# An antibody Fv against a Bacillota helix-turn-helix protein

The surface this antibody covers lies near the N-terminus of its target, an HTH cro/C1-type domain-containing protein from Bacillota. It takes in a helix bearing both hydrophobic and charged side chains, the loop that follows, and the start of the next helix, with the two ends of the chain along one edge. All structures and binding outcomes here are model predictions, and experiments might show something different.

Target sequence: MANLNYPMLYIARKEKGDTQRKVAQKLGISPQRYQLKESGKAHFTLPEAKILSEMYGMSIDDLFSKNIKVGS

Starting Fv: VH: QVQLVQSGAEVKKPGASVKVSCKASGYTDTNQFNHWVRQAPGQGLEWMGYILPLVGYTKYNEKFKGKATMTSDTSASTAYMELSSLRSDDTAVYYCARDTGDSMSLLYWGQGTTVTVSS VL: DIVMTQSPSTLSASVGDRVTITCKASQSVDYSVAWYQQKPGKAPKLLISDTKYLESGVPSRFSGSGSGTEFTLTISSLQPDDFATYFCQQVNNGQTTFGQGTKLEIK

Co-folded model of the target and the binder:
């Protein structure tokens, strides 16, 4: 299965140059825990979503959209 | 564990186009970005852009917008790069590479495809 | 937009030497720097990702350090297999650039 659970979050993180480890440190969780959340096997909390929104300069709605919203 | 095999060398005239392929084997996940990097003779590495094969999302180095077009065929595990309006200064080795999915560090590299543009 | 400037451009050294290659970014790139080794006629090989994390199978004599705008690759005891060209790479805002390369030659 080759689907991204949060494609905009994945792209934003990769484009910023952030590893999952770096983002996990910012959220105060383990890298393994972050991987579960990014892949959709665990949920982000609202405070975590707000931190990610600030980190990547995107609204929560856009960042956690299941669809690619950027014009390419 | 991923092996990238690129199409063979090409010799082209100025003004022509070329399409280079990059087939992945031992690879079942299309979440990794597929990058293209060129190296002119005796020169360093120059990043051209990437495609995320799963969704077709692309990002180009501004220098190569309009010159390069990156596409992918996920059912064939193959990425493509087409170069248009070739000039002699497009002569280079063109590499495909894939990151590990966690960063844009390029872990897996193809063998390179030499494109020679001569009159 | 971010220029990565390597120094020196060419480095002559002997087997057993400790060598250091520096890469300077034109603006801060945090820790998003990788290092590559390339031998003639071959594709580059990833040595180090995210400033200091050694890739599997890379000898421990290679190490990386730095943050912000200045990053280093160090080879603690140079071996014959280490004579090659080395490139740094940064990632920022969906773009990546390589340094111009450092050719490490046998003295």
């Amino acid at each position: 299965m080759a689907n991204l659970n949060y494609p905009m979050l994945y792209i934003a993180r990769k484009e910023k140059g952030d590893t999952q480890r770096k983002v996990a440190q910012k959220l105060g969780i383990s890298p393994q825990r972050y991987q579960l959340k990014e892949s959709g096997k665990a949920h982000f909390t609202l405070p975590e979503a707000k931190i990610l929104s600030e980190m990547y300069g995107m609204s929560i709605d856009d960042l956690f959209s299941k669809n690619i919203k950027v014009g390419s | 564990q991923v092996q990238l095999v690129q199409s063979g060398a090409e010799v082209k005239k100025p003004g022509a186009s070329v399409k280079v392929s990059c087939k992945a084997s031992g690879y079942t996940d299309t979440n990794q970005f597929n990058h293209w990097v060129r190296q002119a003779p005796g020169q360093g590495l120059e990043w051209m852009g990437y495609i995320l094969p799963l969704v077709g999302y692309t990002k180009y180095n501004e220098k190569f917008k309009g010159k390069a077009t990156m596409t992918s065929d996920t059912s064939a595990s193959t990425a493509y790069m087409e170069l248009s309006s070739l000039r002699s200064d497009d002569t280079a080795v063109y590499y495909c590479a894939r990151d590990t999915g966690d960063s844009m560090s390029l872990l897996y590299w193809g063998q390179g495809t030499t494109v020679t543009v001569s009159s | 937009d971010i220029v990565m400037t390597q120094s020196p451009s060419t480095l002559s050294a002997s087997v057993g030497d400790r060598v250091t290659i520096t890469c300077k970014a034109s603006q801060s790139v945090d820790y998003s720097v990788a290092w590559y080794q390339q031998k003639p006629g071959k594709a580059p090989k990833l040595l180090i990702s995210d400033t200091k994390y050694l890739e599997s199978g890379v000898p421990s004599r290679f190490s990386g350090s730095g943050s912000g705008t200045e990053f280093t690759l160090t080879i603690s005891s140079l071996q014959p297999d280490d004579f090659a060209t080395y490139f740094c790479q940064q990632v920022n805002n969906g773009q990546t650039t390589f340094g111009q390369g450092t050719k490490l030659e046998i003295k």

Antibody residues carry H: for the heavy chain or L: for the light chain, and target residues have no prefix. Numbering runs sequentially along each chain and follows no antibody convention.

At the start, CDR-H1 and CDR-H2 lie over Leu4, Tyr10 and Ile11, while CDR-H3 reaches Arg13, Lys14 and the loop around Thr19. Both antibody chains meet Glu15, and the light chain continues over Gly17 to Arg21 and Lys22. Each step is compared with the working design, meaning the best variant so far.

## CDR-H3 and CDR-H1 along the helix

With the starting Fv as the baseline, H:Ser103 to Thr raises predicted affinity. The serine has a backbone hydrogen bond with Lys14, whereas the threonine rests against Thr19. H:Tyr57 also loses its hydrogen bond to Glu15. Threonine keeps the hydroxyl and adds a methyl group, so a closer fit against the target's loop plausibly outweighs those losses. The mutation joins the working design.

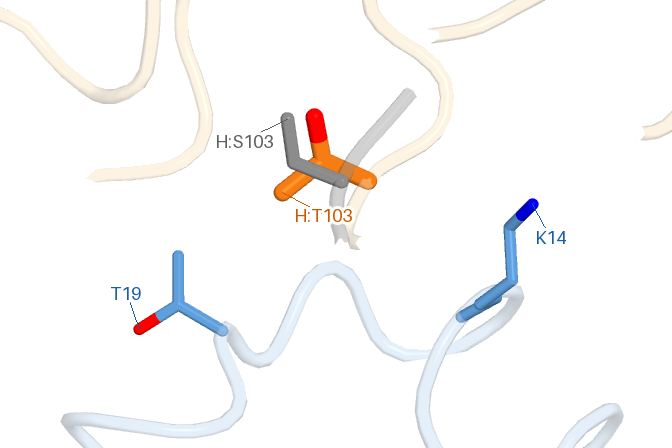
H:Ser103 to Thr, with the old side chain in gray, the new one in orange, and the target's Lys14 and Thr19 in blue. Dashes in these pictures mark polar contacts in a single prediction; the text counts only contacts that most of the models share.

H:Asn31 to Ile, compared with the working design, produces equivalent binding in the model. Both residues touch Leu4 and make a backbone hydrogen bond to Tyr10, and isoleucine adds packing against that tyrosine. A main-chain bond can survive a change of side chain, which may explain the tolerance. The asparagine stays.

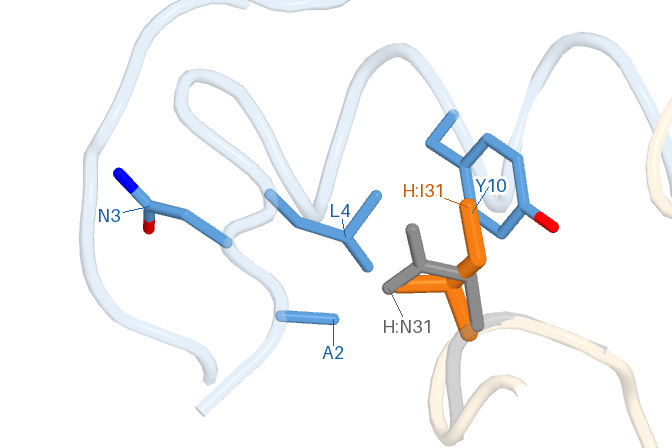
H:Asn31 to Ile beside the target's Ala2, Asn3, Leu4 and Tyr10.

## The CDR-H2 tyrosines

For H:Tyr57 to Leu, the predicted verdict is an impaired binder. The tyrosine spans Ile11 and Ile68, but leucine reaches only Ile11. Among other shifts, H:Phe33 loses Ile11 and L:Tyr53 gains contact with Arg21. The long aromatic side chain probably helps by bridging the helix and the target's C-terminal tail, and it is retained.

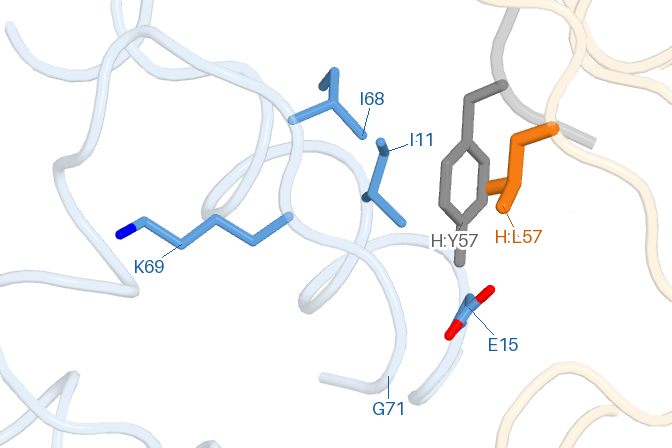
H:Tyr57 to Leu among target residues including Ile11, Glu15 and Ile68.

Against the same baseline, H:Tyr50 to Trp lowers computed affinity. Tyrosine both touches Glu15 and hydrogen bonds to it; tryptophan keeps the contact without the bond. Nearby, H:Phe33 comes away from Ile11 and H:Tyr57 from Ile68, and gains such as a salt bridge from L:Asp50 to Arg21 do not compensate. The likely trouble is a bulkier ring that lacks the hydroxyl suited to the carboxylate. The working design keeps tyrosine.

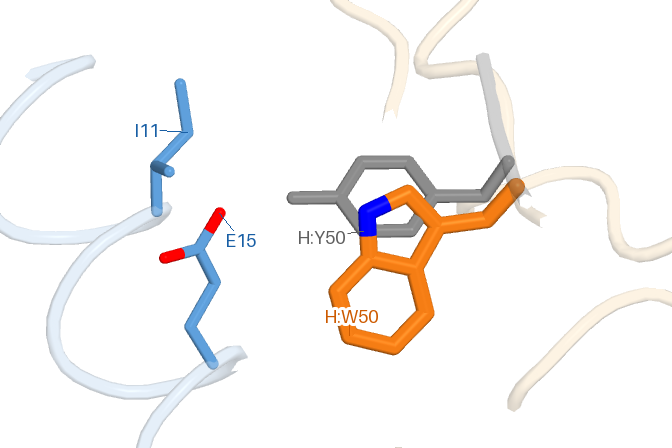
H:Tyr50 to Trp next to the target's Ile11 and Glu15.

## The light chain from Glu15 to Arg21

L:Gly94 to Pro, set against the working design, produces tighter predicted binding. Glycine meets Glu15 through a hydrogen bond between backbones, and proline, which has no amide hydrogen, lays its ring against that residue instead. L:Asp50 gains a salt bridge to Arg21 and L:Val91 a main-chain bond with Gly17, while H:Gly101 loses its bond to Tyr10. Added packing and a less flexible CDR-L3 could both contribute. Proline is carried forward.

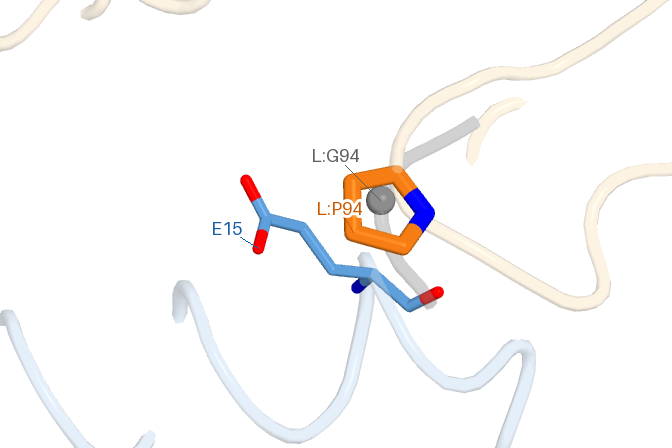
L:Gly94 to Pro beside the target's Glu15.

For L:Pro94 to Ala, the model returns an equivalent binder. Alanine still sits against Glu15 and restores the backbone hydrogen bond. The L:Asp50 salt bridge goes, as do the main-chain bonds from L:Val91 to Gly17 and L:Asn93 to Glu15. Taken together, the variants suggest that a small nonpolar side chain is enough here, with or without a ring. Proline remains in place.

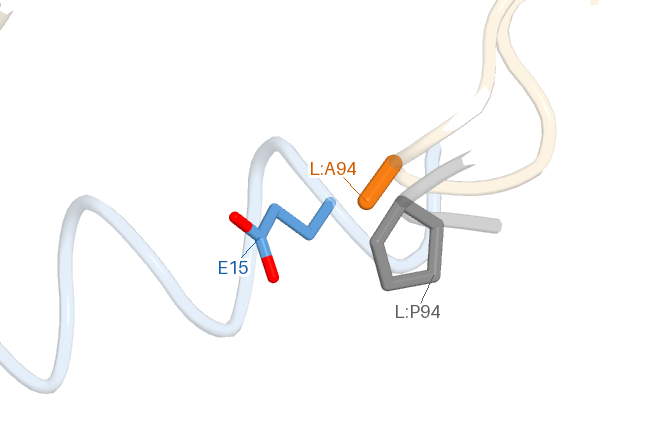
L:Pro94 to Ala beside the target's Glu15.

Relative to the working design, L:Asn93 to Leu lowers expected affinity. The main-chain bond with Glu15 disappears, and leucine only grazes that residue. The L:Asp50 and L:Val91 interactions with Arg21 and Gly17 are lost too, although H:Tyr57 regains Glu15. The alanine variant absorbs those same losses, so the contacts do not fully explain this result. Asparagine may better support the shape of the loop, and it stays.

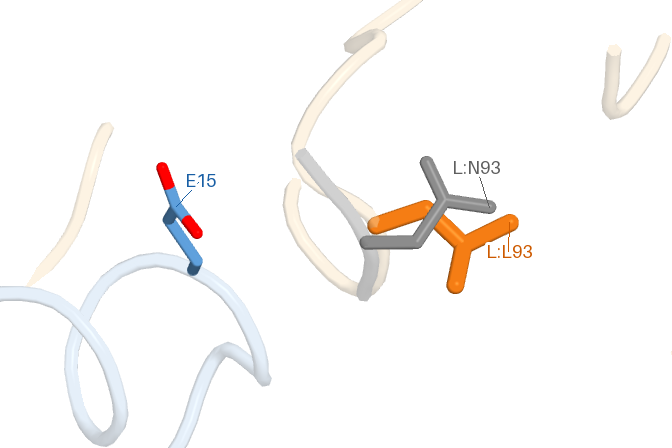
L:Asn93 to Leu near the target's Glu15.

L:Asp50 to Asn produces modelled binding equivalent to that of the working design. Aspartate lies against Thr19 and pairs with Arg21, whereas the neutral amide loses the salt bridge and hardly reaches Thr19. The L:Val91 bond to Gly17 also goes. This salt bridge seems to be worth little, as is common when water competes for surface charges. The mutation is not taken up.

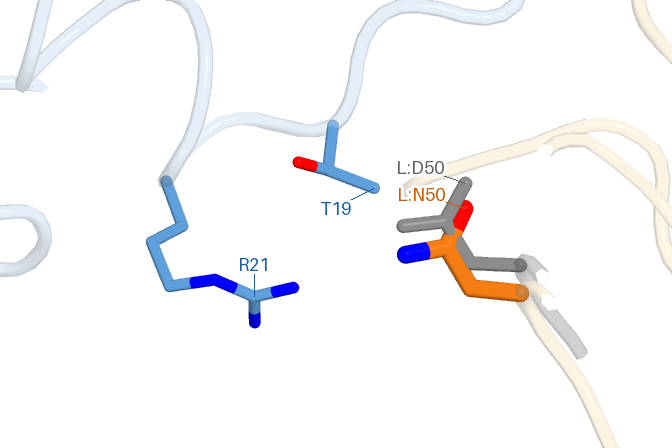
L:Asp50 to Asn with the target's Thr19 and Arg21.

## CDR-H1 with CDR-L3 and CDR-H3

The next step pairs H:Asn31 to Ile with L:Asn93 to Leu, and the prediction is an impaired binder. Isoleucine keeps the backbone bond to Tyr10 and adds packing against Ala2, Leu4 and Tyr10, while leucine again gives up the main-chain bond with Glu15. The single mutations point to the leucine as the likely cause, and the extra hydrophobic contact in CDR-H1 does not rescue it. Neither is kept.

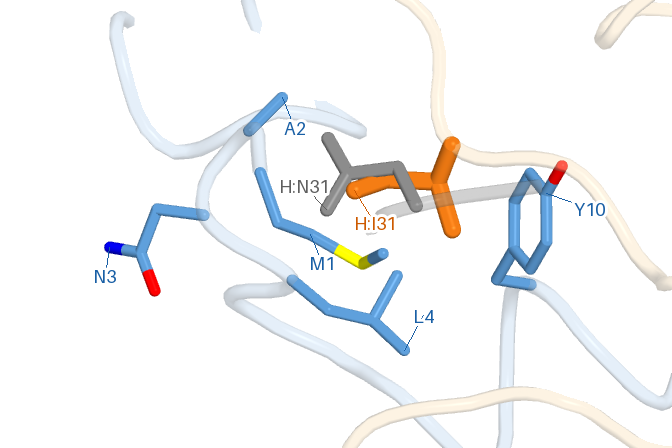
H:Asn31 to Ile with the target's Met1, Ala2, Asn3, Leu4 and Tyr10.

With the working design as the baseline, H:Gln32 to Pro together with H:Asp102 to Ile lowers predicted affinity sharply. The aspartate normally forms a salt bridge and a backbone bond with Arg13, touches Thr19, and hydrogen bonds to the Gln20 backbone. In the variant the antibody shifts on the target, leaving isoleucine against Arg21, Pro31 and Gln35. Proline contacts Leu4 and Tyr10, where glutamine only brushes Tyr10, but H:Asn31 and H:Leu52 lose interactions with that tyrosine. Removing a charged anchor could explain the shift, though this step cannot separate the mutations. Both are left behind.

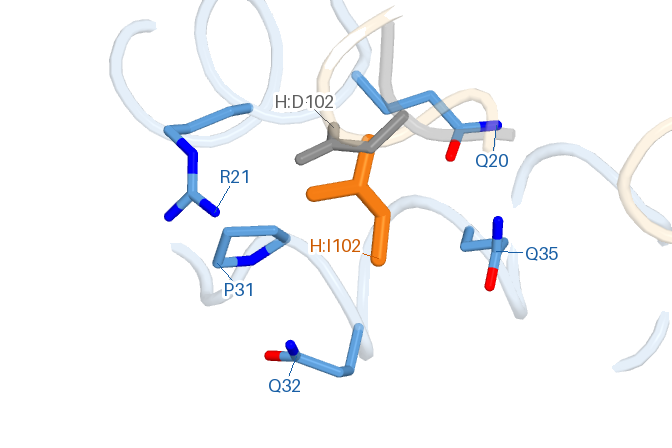
H:Asp102 to Ile, with the old binder laid onto the new pose, near the target's Gln20, Arg21, Pro31 and Gln35.

H:Asp102 to Ser alone, compared with the working design, produces looser computed binding. Serine preserves the backbone bond to Arg13 but loses the salt bridge, the Thr19 contact and the bond to Gln20. H:Met104 also parts from Lys14, and L:Asp50 from Arg21. A small polar group apparently cannot replace a carboxylate that engages both the arginine and the neighbouring main chain, so aspartate stays.

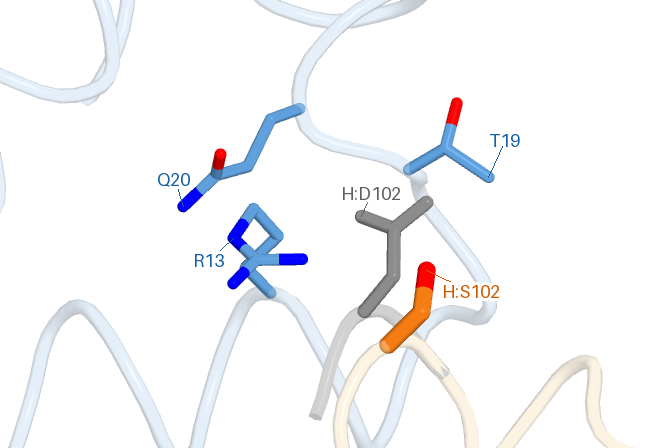
H:Asp102 to Ser with the target's Arg13, Thr19 and Gln20.

## Around Ile11, Lys14 and Glu15

For H:Tyr57 to His combined with L:Asn92 to Phe, the computed verdict is an impaired binder. Histidine keeps Ile11 and hydrogen bonds to Glu15 but, like leucine, misses Ile68. Phenylalanine remains as marginal to Glu15, Lys16 and Gly17 as asparagine, while its neighbours L:Val91 and L:Asn93 lose their main-chain bonds to the target. Shorter reach in CDR-H2, a disturbed CDR-L3 or both could be responsible. The working design is unchanged.

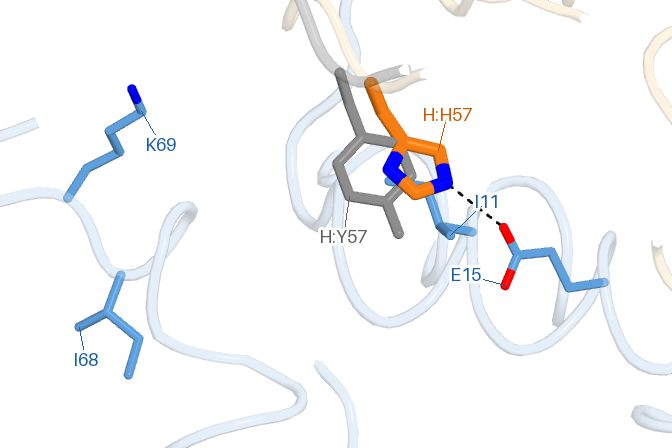
H:Tyr57 to His with the target's Ile11, Glu15, Ile68 and Lys69.

Against that baseline, H:Phe33 to Tyr with H:Asp99 to Tyr greatly lowers predicted affinity. In the working design, the phenylalanine lies across Tyr10, Ile11 and Lys14, and the aspartate pairs with the lysine's charge. The variant cannot be placed reliably on the target, so there are no new contacts to interpret. Crowding around Lys14 and loss of its charge partner are reasonable suspects, but neither mutation is tested alone. Both are set aside.

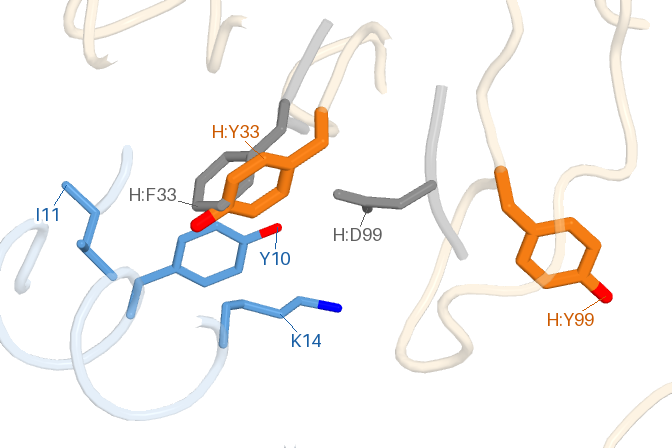
H:Phe33 to Tyr and H:Asp99 to Tyr with the target's Tyr10, Ile11 and Lys14.

## CDR-H2 and the target's N-terminal segment

H:Leu54 to Tyr, compared with the working design, produces about the same predicted binding. Leucine touches Leu4, while tyrosine reaches Met1 and Ala2 instead. H:Gly101 recovers its bond to Tyr10, but H:Leu52 loses that residue and the L:Asp50 salt bridge opens. This looks like an even exchange of contacts, and leucine is retained.

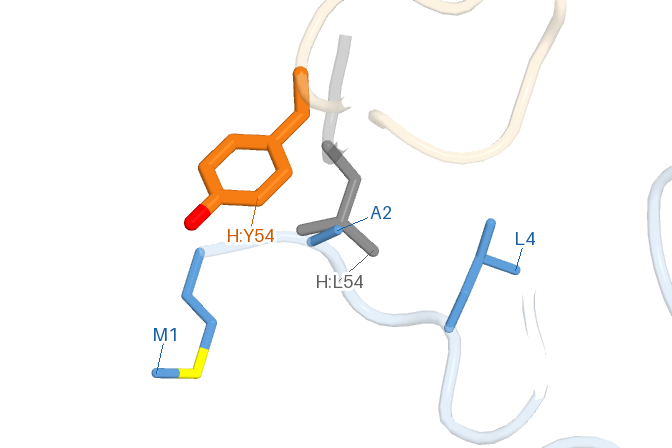
H:Leu54 to Tyr beside the target's Met1, Ala2 and Leu4.

For H:Leu52 to Phe with L:Asn92 to Ser, the predicted verdict is an improved binder. Phenylalanine keeps the leucine's contacts with Tyr10 and Ile11 and extends to Leu4 and Pro7. H:Val55 also gains Pro7, and H:Gly101 bonds to Tyr10 again. Serine, like asparagine, only skims Glu15, Lys16 and Gly17. Fuller coverage of the hydrophobic patch is an appealing explanation, but an effect of serine on its own loop cannot be excluded. The pair is carried forward together.

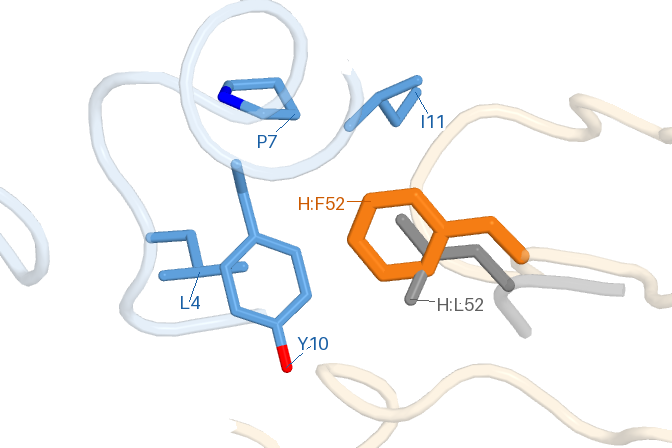
H:Leu52 to Phe with the target's Leu4, Pro7, Tyr10 and Ile11.

## The interface as a whole

The best design of the series combines H:Leu52 to Phe, H:Ser103 to Thr, L:Asn92 to Ser and L:Gly94 to Pro. It is predicted to bind far better than the starting Fv, and its interface is modelled with confidence.

Final Fv: VH: QVQLVQSGAEVKKPGASVKVSCKASGYTDTNQFNHWVRQAPGQGLEWMGYIFPLVGYTKYNEKFKGKATMTSDTSASTAYMELSSLRSDDTAVYYCARDTGDTMSLLYWGQGTTVTVSS VL: DIVMTQSPSTLSASVGDRVTITCKASQSVDYSVAWYQQKPGKAPKLLISDTKYLESGVPSRFSGSGSGTEFTLTISSLQPDDFATYFCQQVSNPQTTFGQGTKLEIK

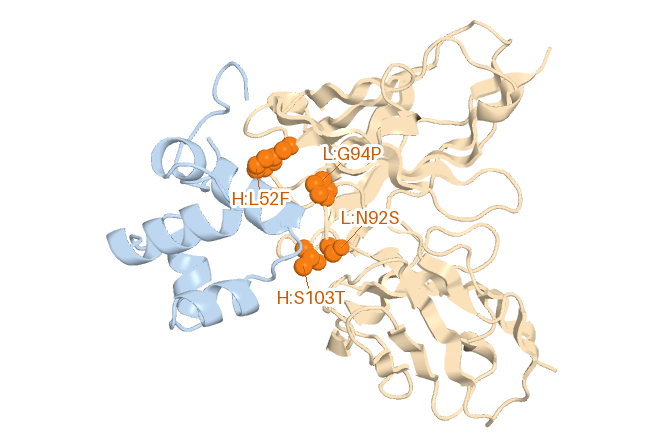
The whole final complex, with the target in pale blue, the binder in pale orange, and side chains that differ from the start as orange spheres.

The predictions favor broad aromatic coverage of the patch formed by Leu4, Pro7, Tyr10, Ile11 and Ile68, supplied here by H:Phe33, H:Phe52 and H:Tyr57. Beside it, the favored design matches the helix's charges, with H:Asp102 at Arg13, H:Asp99 at Lys14, and H:Lys59 and the H:Tyr50 hydroxyl at Glu15. Single mutations give the most direct support for H:Tyr50, H:Tyr57 and H:Asp102. Compact side chains complete the fit: threonine at H:103 against Thr19, and proline or alanine at L:94 against Glu15.

There is some latitude at H:31, H:54 and L:50, where the substitutions tried make little predicted difference. What the predictions discourage is removing the carboxylate at H:102, shortening H:Tyr57, enlarging H:Tyr50, putting leucine at L:93, or placing tyrosines at both H:33 and H:99 beside Lys14.